Nanobody substitutions against a Klebsiella DinB family protein

A tryptophan, with its broad indole ring, marks one end of this site on a DinB family protein from Klebsiella. From it, a helical face bearing tyrosine, lysine, leucine and threonine runs back to an acidic N-terminus. The binder is a 118-residue nanobody. All structures and outcomes here are computational predictions, not experimental measurements.

Target sequence: MDKDTVVTLLKYKRWIDLATLQAIRAIDGTVYGEKRHLTIRLMNHIHVVDMIFRANLRGRPHGYTALNTPETPTVDELEKAMTACTDEYIQYVSAMTPADFHERIAFKFVDGVTAI

Starting nanobody: QVQLVQSGGGLVQAGGSLRLSCAASVRISRFIVMGWYRQAPGKQRELVADIFGGSNPDYADSGKGRFTISRDNAKNTVYLQMNRLKPEDTAVYYCHAISLGGGLTAAWGQGTQVTVSS

Predicted complex (target, then binder):
């Protein structure tokens, strides 16, 4: 799988994350409060996994002790955080030479993106 | 295996227009994204435009405002309409698609030469 394909998949993930968060924002919390809360918790889990994988890919610490946080962010907070995380992924991969990409990325990152 | 067959390139004078076509061997509704790339001699391949979910286009700065990507599900084809062409647009153009069917699969078209004369 080439670098252009991986960057495209990251852009697709960004688009899906935004579309999903906007659908959650539209849920009437007075009627579907438990389901709305659960979907936010699931999106936050995805974000924490993205942050851990990004840190591991870059050889950097991440600070998480679990695959979710005790706190539940707002939809607006998740949108900003998830977008920023994915934009950093895109920048990181886009800056690679094809040689660096094949050496470092092809196995670890593609599996994470395709799971979403 | 998905096959992408390109057409519509050629020689055009600066200021002219071309429409590139990319026909797929499977229903394009199965693609999560389709796009166009180009590669000029001595340069790395670069994104021109892509479209997610059939209605969410994104354009590189080099063609923004001049190029339009579109899909026709009935004809199983993605298009790149290129207007106000410049000599700098001279390159081989490649169609690209990603499908989820039977696992994640990427495909590239064979390439179409576009030459813009001054």
């Amino acid at each position: 799988m080439d670098k252009d394909t991986v960057v495209t998949l990251l852009k697709y993930k960004r688009w899906i994350d935004l579309a999903t968060l906007q659908a959650i924002r539209a849920i009437d919390g007075t009627v579907y409060g438990e389901k709305r809360h659960l979907t936010i918790r699931l999106m936050n889990h995805i974000h924490v996994v993205d942050m851990i994988f990004r840190a591991n890919l870059r050889g950097r610490p991440h600070g998480y002790t679990a695959l979710n946080t005790p706190e539940t962010p707002t939809v607006d907070e998740l949108e900003k955080a998830m977008t920023a995380c994915t934009d950093e992924y895109i920048q990181y991969v886009s800056a690679m030479t094809p040689a660096d990409f094949h050496e470092r990325i092809a196995f670890k990152f593609v599996d994470g993106v395709t799971a979403i | 295996q998905v096959q992408l067959v390109q057409s519509g390139g050629g020689l055009v004078q600066a200021g002219g227009s071309l429409r590139l076509s990319c026909a797929a061997s499977v229903r394009i509704s199965r693609f999560i994204v389709m796009g166009w790339y180009r590669q000029a001699p001595g340069k790395q391949r670069e994104l021109v435009a892509d479209i997610f979910g059939g209605s969410n286009p994104d354009y590189a700065d080099s063609g923004k405002g001049r190029f339009t990507i579109s899909r026709d599900n009935a004809k199983n084809t993605v298009y790149l309409q290129m207007n106000r062409l410049k000599p700098e647009d001279t390159a081989v153009y490649y169609c690209h698609a990603i499908s989820l069917g039977g696992g994640l699969t990427a495909a590239w078209g064979q390439g179409t030469q576009v030459t813009v004369s001054s």

Numbering is sequential along each chain and follows no antibody scheme. In the starting model, the nanobody's framework meets target D2 and D4, CDR3 covers T5, T8 and L9, and CDR1 and CDR2 lie along the stretch from T8 to W15. Every substitution is in the nanobody, and each variant is built on and compared with the best design so far, called the reference.

1. V33K puts a long, positively charged side chain in CDR1, where valine rests against target T8. The variant ranks worse, and the complex can no longer be modelled with confidence. There are no reliable contacts to read, but a lysine held against threonine would probably lose water without gaining a charged partner.

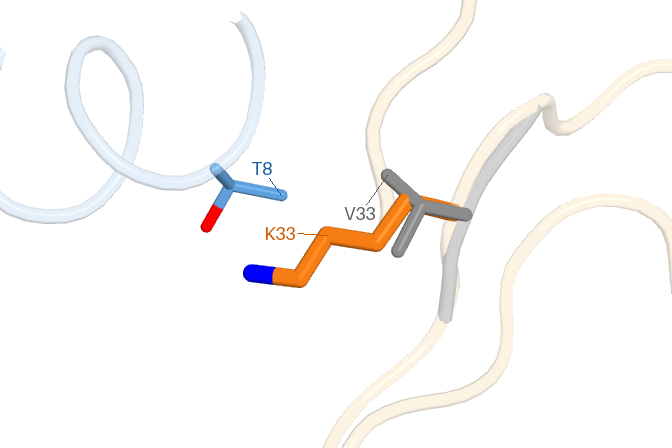
V33K laid onto the reference pose beside target T8, with the old side chain gray, the new one orange and the target blue. Only one of the repeated predictions is pictured each time, with dashes for its possible hydrogen bonds; the discussion ignores those that don't recur across predictions.

2. I98F introduces an aromatic ring in CDR3, where isoleucine fits against target T5, T8 and L9. The substitution is predicted to impair binding, and no trustworthy docking emerges. Both side chains are hydrophobic, so shape is the likelier problem: a flat, rigid ring may not fit where a branched chain does.

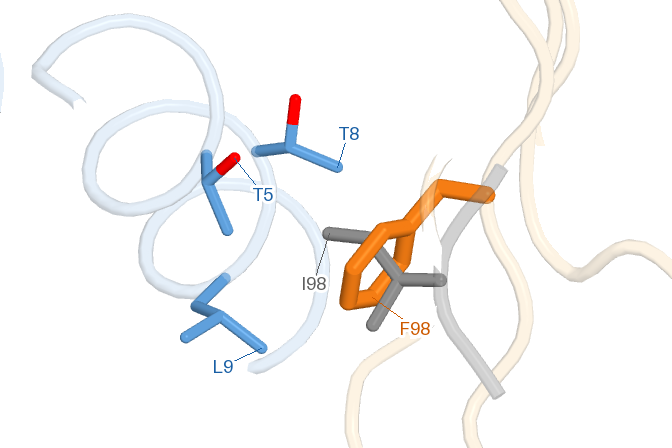
I98F with target T5, T8 and L9.

3. I32F exchanges the CDR1 isoleucine that leans on target Y12 for phenylalanine. This variant ranks worse, with the nanobody's placement left uncertain. Two aromatic rings can stack favorably, but there may be too little room beside the tyrosine.

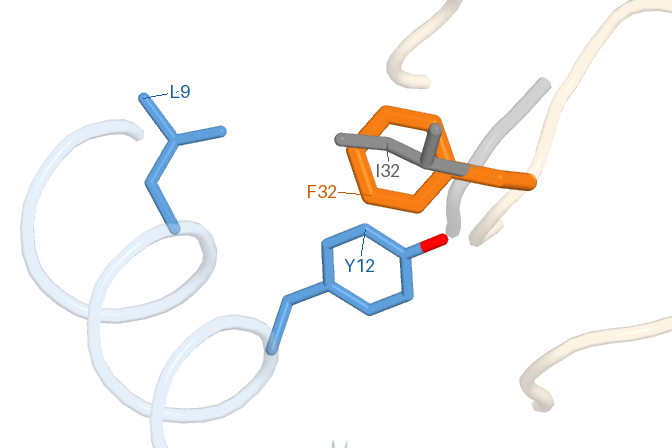
I32F with target L9 and Y12.

4. V33D places a short acidic side chain at the valine's contact with target T8. The modelled interface deteriorates, and no dependable arrangement is found. Since lysine also fares badly, this position seems to dislike charge of either sign.

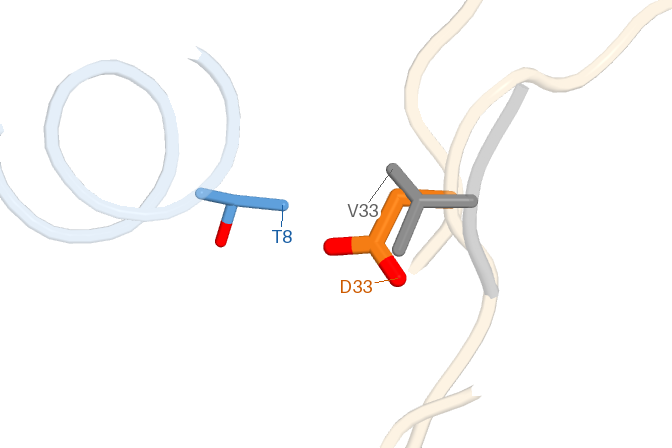
V33D laid onto the reference pose beside target T8.

5. A106L enlarges a CDR3 alanine that touches target T5. The ranking is essentially unchanged, and the starting design remains the reference. Leucine still meets T5, but nanobody H96 loses its packing and hydrogen bond with that threonine, and nanobody Y37 loses its hydrogen bond to T8. Whatever the extra bulk adds may be cancelled by disturbing these neighbors.

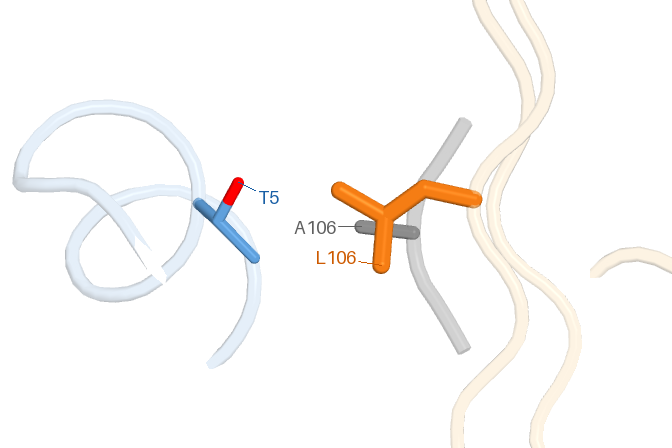
A106L with target T5.

6. I98P puts proline in place of the isoleucine spanning target T5, T8 and L9. It is predicted to destabilize the complex, which has no well-defined geometry in the model. Proline reaches less far, lacks a backbone NH and restricts the chain, so it may both uncover the helix and distort CDR3.

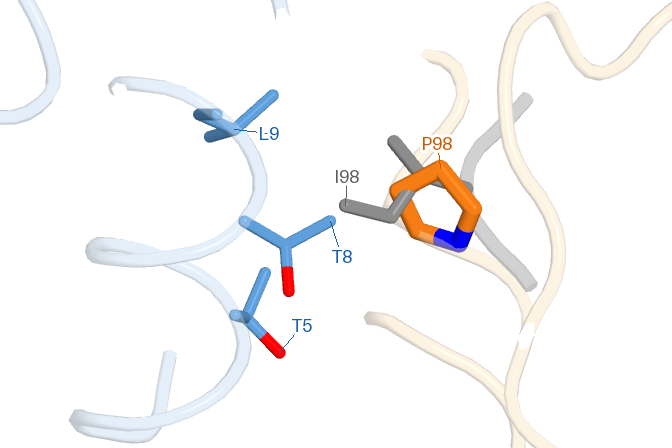
I98P laid onto the reference pose beside target T5, T8 and L9.

7. F52I and G53P alter adjacent CDR2 residues. The phenylalanine lies across target T8, K11, Y12 and W15, while the glycine only grazes W15. The pair ranks level with the reference and is not kept. I52 retains Y12 and W15, P53 stays at the fringe of W15, and nanobody V33 now reaches Y12. Both substitutions could be neutral, or one could be masking the other.

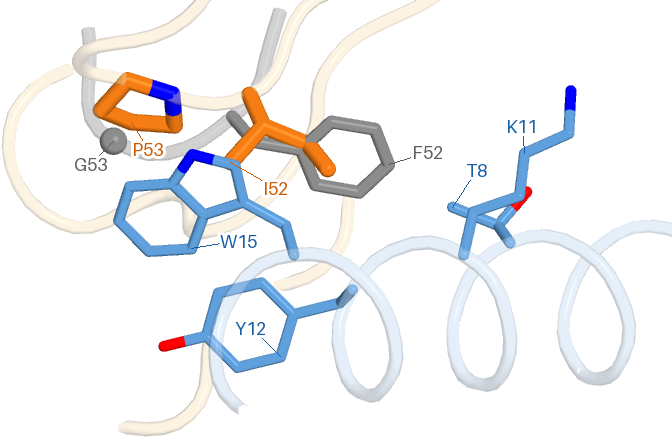
F52I and G53P with target T8, K11, Y12 and W15.

8. I32V removes a single carbon from the side chain resting on target Y12. The modelled interface improves, and this variant becomes the reference. Valine keeps the same partner, so the contacts alone do not explain the gain. Taken with the phenylalanine result, it suggests that a shorter side chain lets CDR1 settle more easily against the tyrosine.

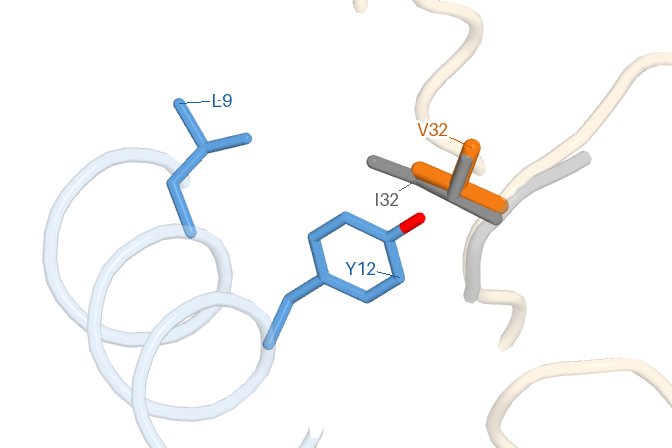
I32V with target L9 and Y12.

9. F52I is now made alone, on the V32 background, where the phenylalanine contacts target K11, Y12 and W15. The variant ranks far better and is carried forward. Isoleucine holds K11 and Y12 but releases W15. Elsewhere, nanobody H96 gains contact with target T8, while N56 leaves W15, I98 leaves T5 and L104 leaves M1. The gain therefore seems to come from a better seating on the helix rather than broader coverage. Variant 7 differs in having both P53 and I32, and either might have hidden the benefit.

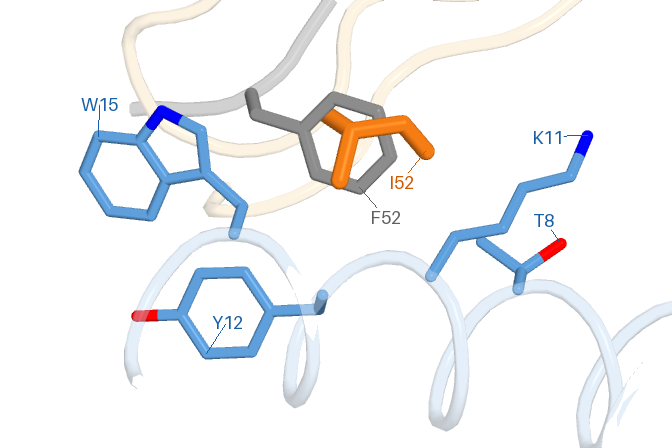
F52I with target T8, K11, Y12 and W15.

10. G54F and S55H add rings at two CDR2 positions that only brush target W15. Together they are predicted to impair binding. H55 does lie against the indole, while F54 hardly reaches it. Losing the glycine may strain the CDR2 turn by more than the new contact repays, although the two effects cannot be separated.

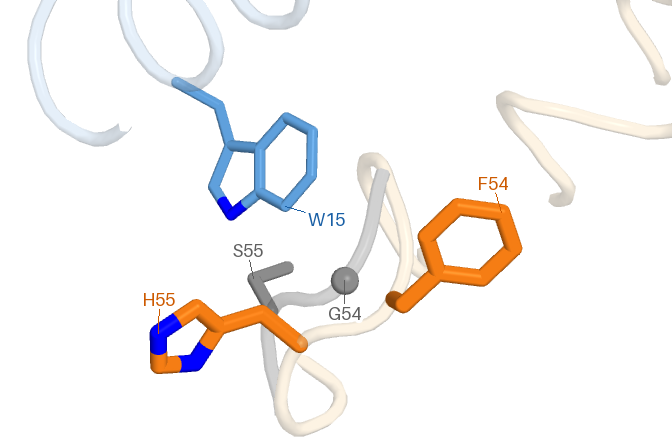
G54F and S55H with target W15.

11. V32D and V33A replace both CDR1 valines, the first touching target Y12 and the second T8 and Y12. The combination is predicted to stabilize the complex and becomes the reference. D32 stays against Y12 without a salt bridge, A33 keeps only a glancing contact with T8, and nanobody L104 regains target M1. Less bulk at 33 may ease the approach, and aspartate at 32 may be able to keep its charge in solvent. Neither substitution can be credited alone.

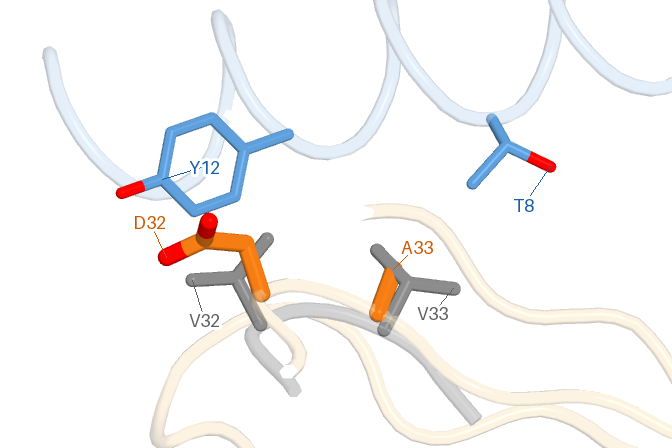
V32D and V33A with target T8 and Y12.

12. G53D adds an acidic side chain to a CDR2 glycine that skims target Y12 and W15. The modelled interface deteriorates. Aspartate makes fuller contact with both rings but gains no salt bridge, so the likely cost is a partly buried, unpaired carboxylate. Lost backbone freedom may contribute, although proline here was tolerated alongside F52I.

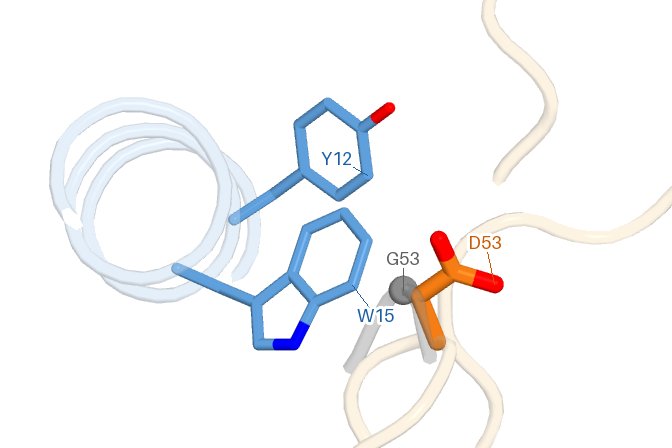
G53D with target Y12 and W15.

13. S55A removes the hydroxyl from a CDR2 serine at the edge of target W15. Predicted binding is about the same, and the reference stays. Alanine is just as peripheral to the indole, which suggests that the hydroxyl contributes little.

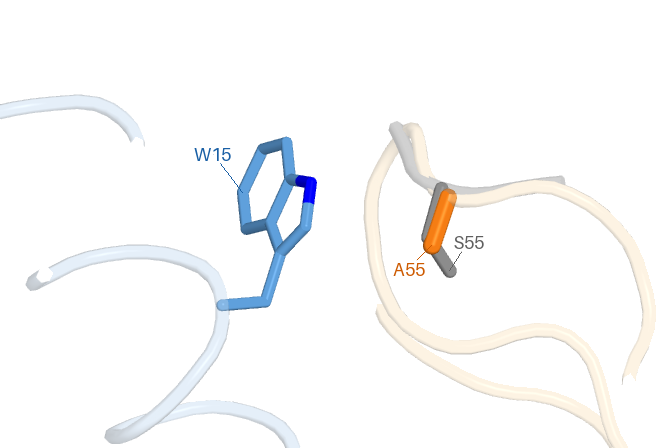
S55A with target W15.

14. H96R replaces the CDR3 histidine that hydrogen-bonds to target T5 and sits against T5 and T8. The variant ranks far worse. Arginine keeps a hydrogen bond to T5 and adds a salt bridge to target D2, but loses the close packing on the threonines. Nanobody Y37 also loses its hydrogen bond to T8, and both I98 and L104 come away from L9. The longer side chain apparently reaches the acid at the expense of the central fit.

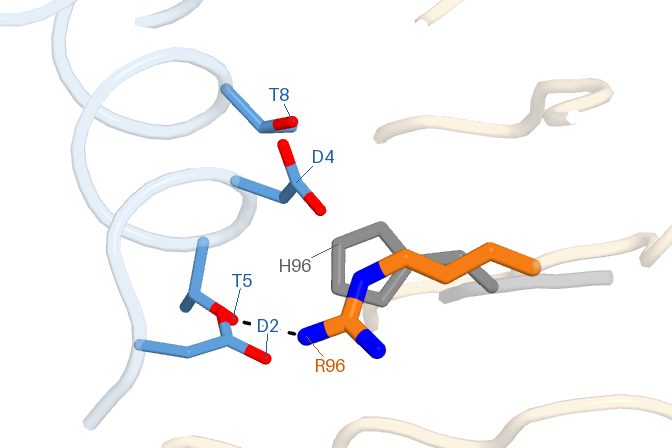
H96R with target D2, D4, T5 and T8.

15. S55K puts a long basic side chain where serine lightly meets target W15. The ranking holds steady, so serine is retained. Lysine lies along the indole but also brings its positive charge close to target R14. Favorable packing and repulsion may cancel, or this edge position may simply matter little.

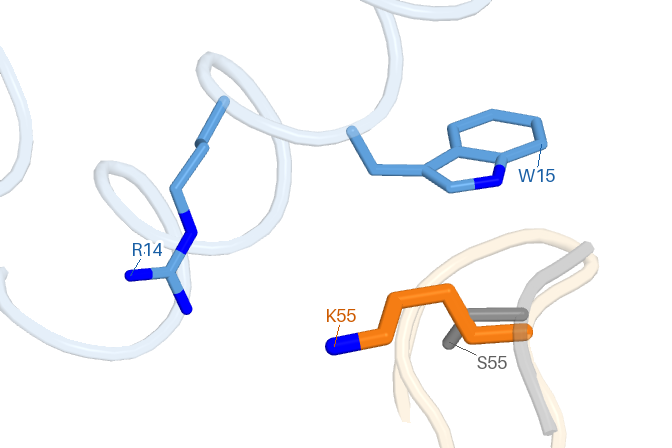
S55K with target R14 and W15.

16. D32I and I52F restore two starting residues while keeping A33. In the reference, D32 touches target Y12, and I52 touches K11 and Y12. The pair is predicted to impair binding severely. I32 still meets Y12, and F52 spreads over T8, K11, Y12 and W15. Nanobody D58 gains a salt bridge to K11 and I98 regains T5, but H96 loses T8 and L100 loses Y12. This fits the idea from variants 8 and 9 that bulk at these positions seats the nanobody less well, even with additional contacts.

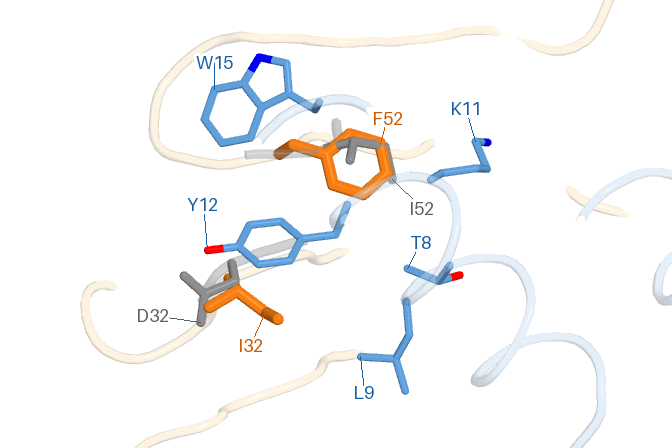
D32I and I52F with target T8, L9, K11, Y12 and W15.

17. D32H and I52L change the aspartate beside target Y12 and the isoleucine against K11 and Y12. The modelled interface deteriorates sharply. H32 keeps Y12 and nanobody L100 gains L9, but L52 touches only K11. Leucine is the same size as isoleucine but branches farther from the backbone, which may cost it the tyrosine. The histidine ring may also crowd position 32, and the blame cannot be divided.

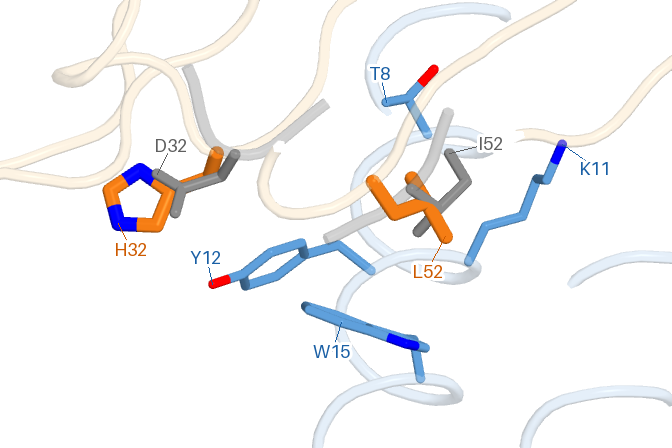
D32H and I52L with target T8, K11, Y12 and W15.

The best design overall is variant 11, which differs from the start by I32D, V33A and F52I. It ranks far better than the starting nanobody, though its predicted interface is only moderately confident.

Final nanobody: QVQLVQSGGGLVQAGGSLRLSCAASVRISRFDAMGWYRQAPGKQRELVADIIGGSNPDYADSGKGRFTISRDNAKNTVYLQMNRLKPEDTAVYYCHAISLGGGLTAAWGQGTQVTVSS

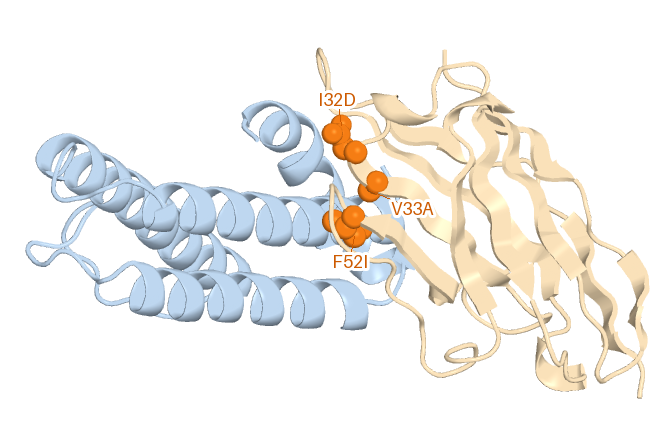
The final complex, with the target pale blue, the nanobody pale orange and side chains that differ from the start as orange spheres.

The predictions favor compact side chains fitted closely to the target helix. Around target K11 and Y12, the clearest preference is isoleucine over phenylalanine at nanobody position 52, together with a short residue at 32, either valine or aspartate paired with A33. Position 33 appears to need a small, uncharged side chain. Over target T5, T8 and L9, the models favor keeping histidine at 96 and branched, aliphatic isoleucine at 98.

Several other nanobody residues support the final model, although none was varied. R45 forms salt bridges with target D2 and D4, and D50 with K11. W108 hydrogen-bonds to D2 and Y37 to T8, while L100 covers Y12, L104 covers M1 and L9, and Q44 touches P98.

The predictions argue against rings at 32, charge at 33, aspartate at 53, arginine at 96, and phenylalanine or proline at 98. Extra bulk at 106 brings no gain, and neither does any CDR2 substitution that covers target W15 more fully. Prominent as that tryptophan is, the models favor a snug fit from T5 to Y12, even over a new salt bridge.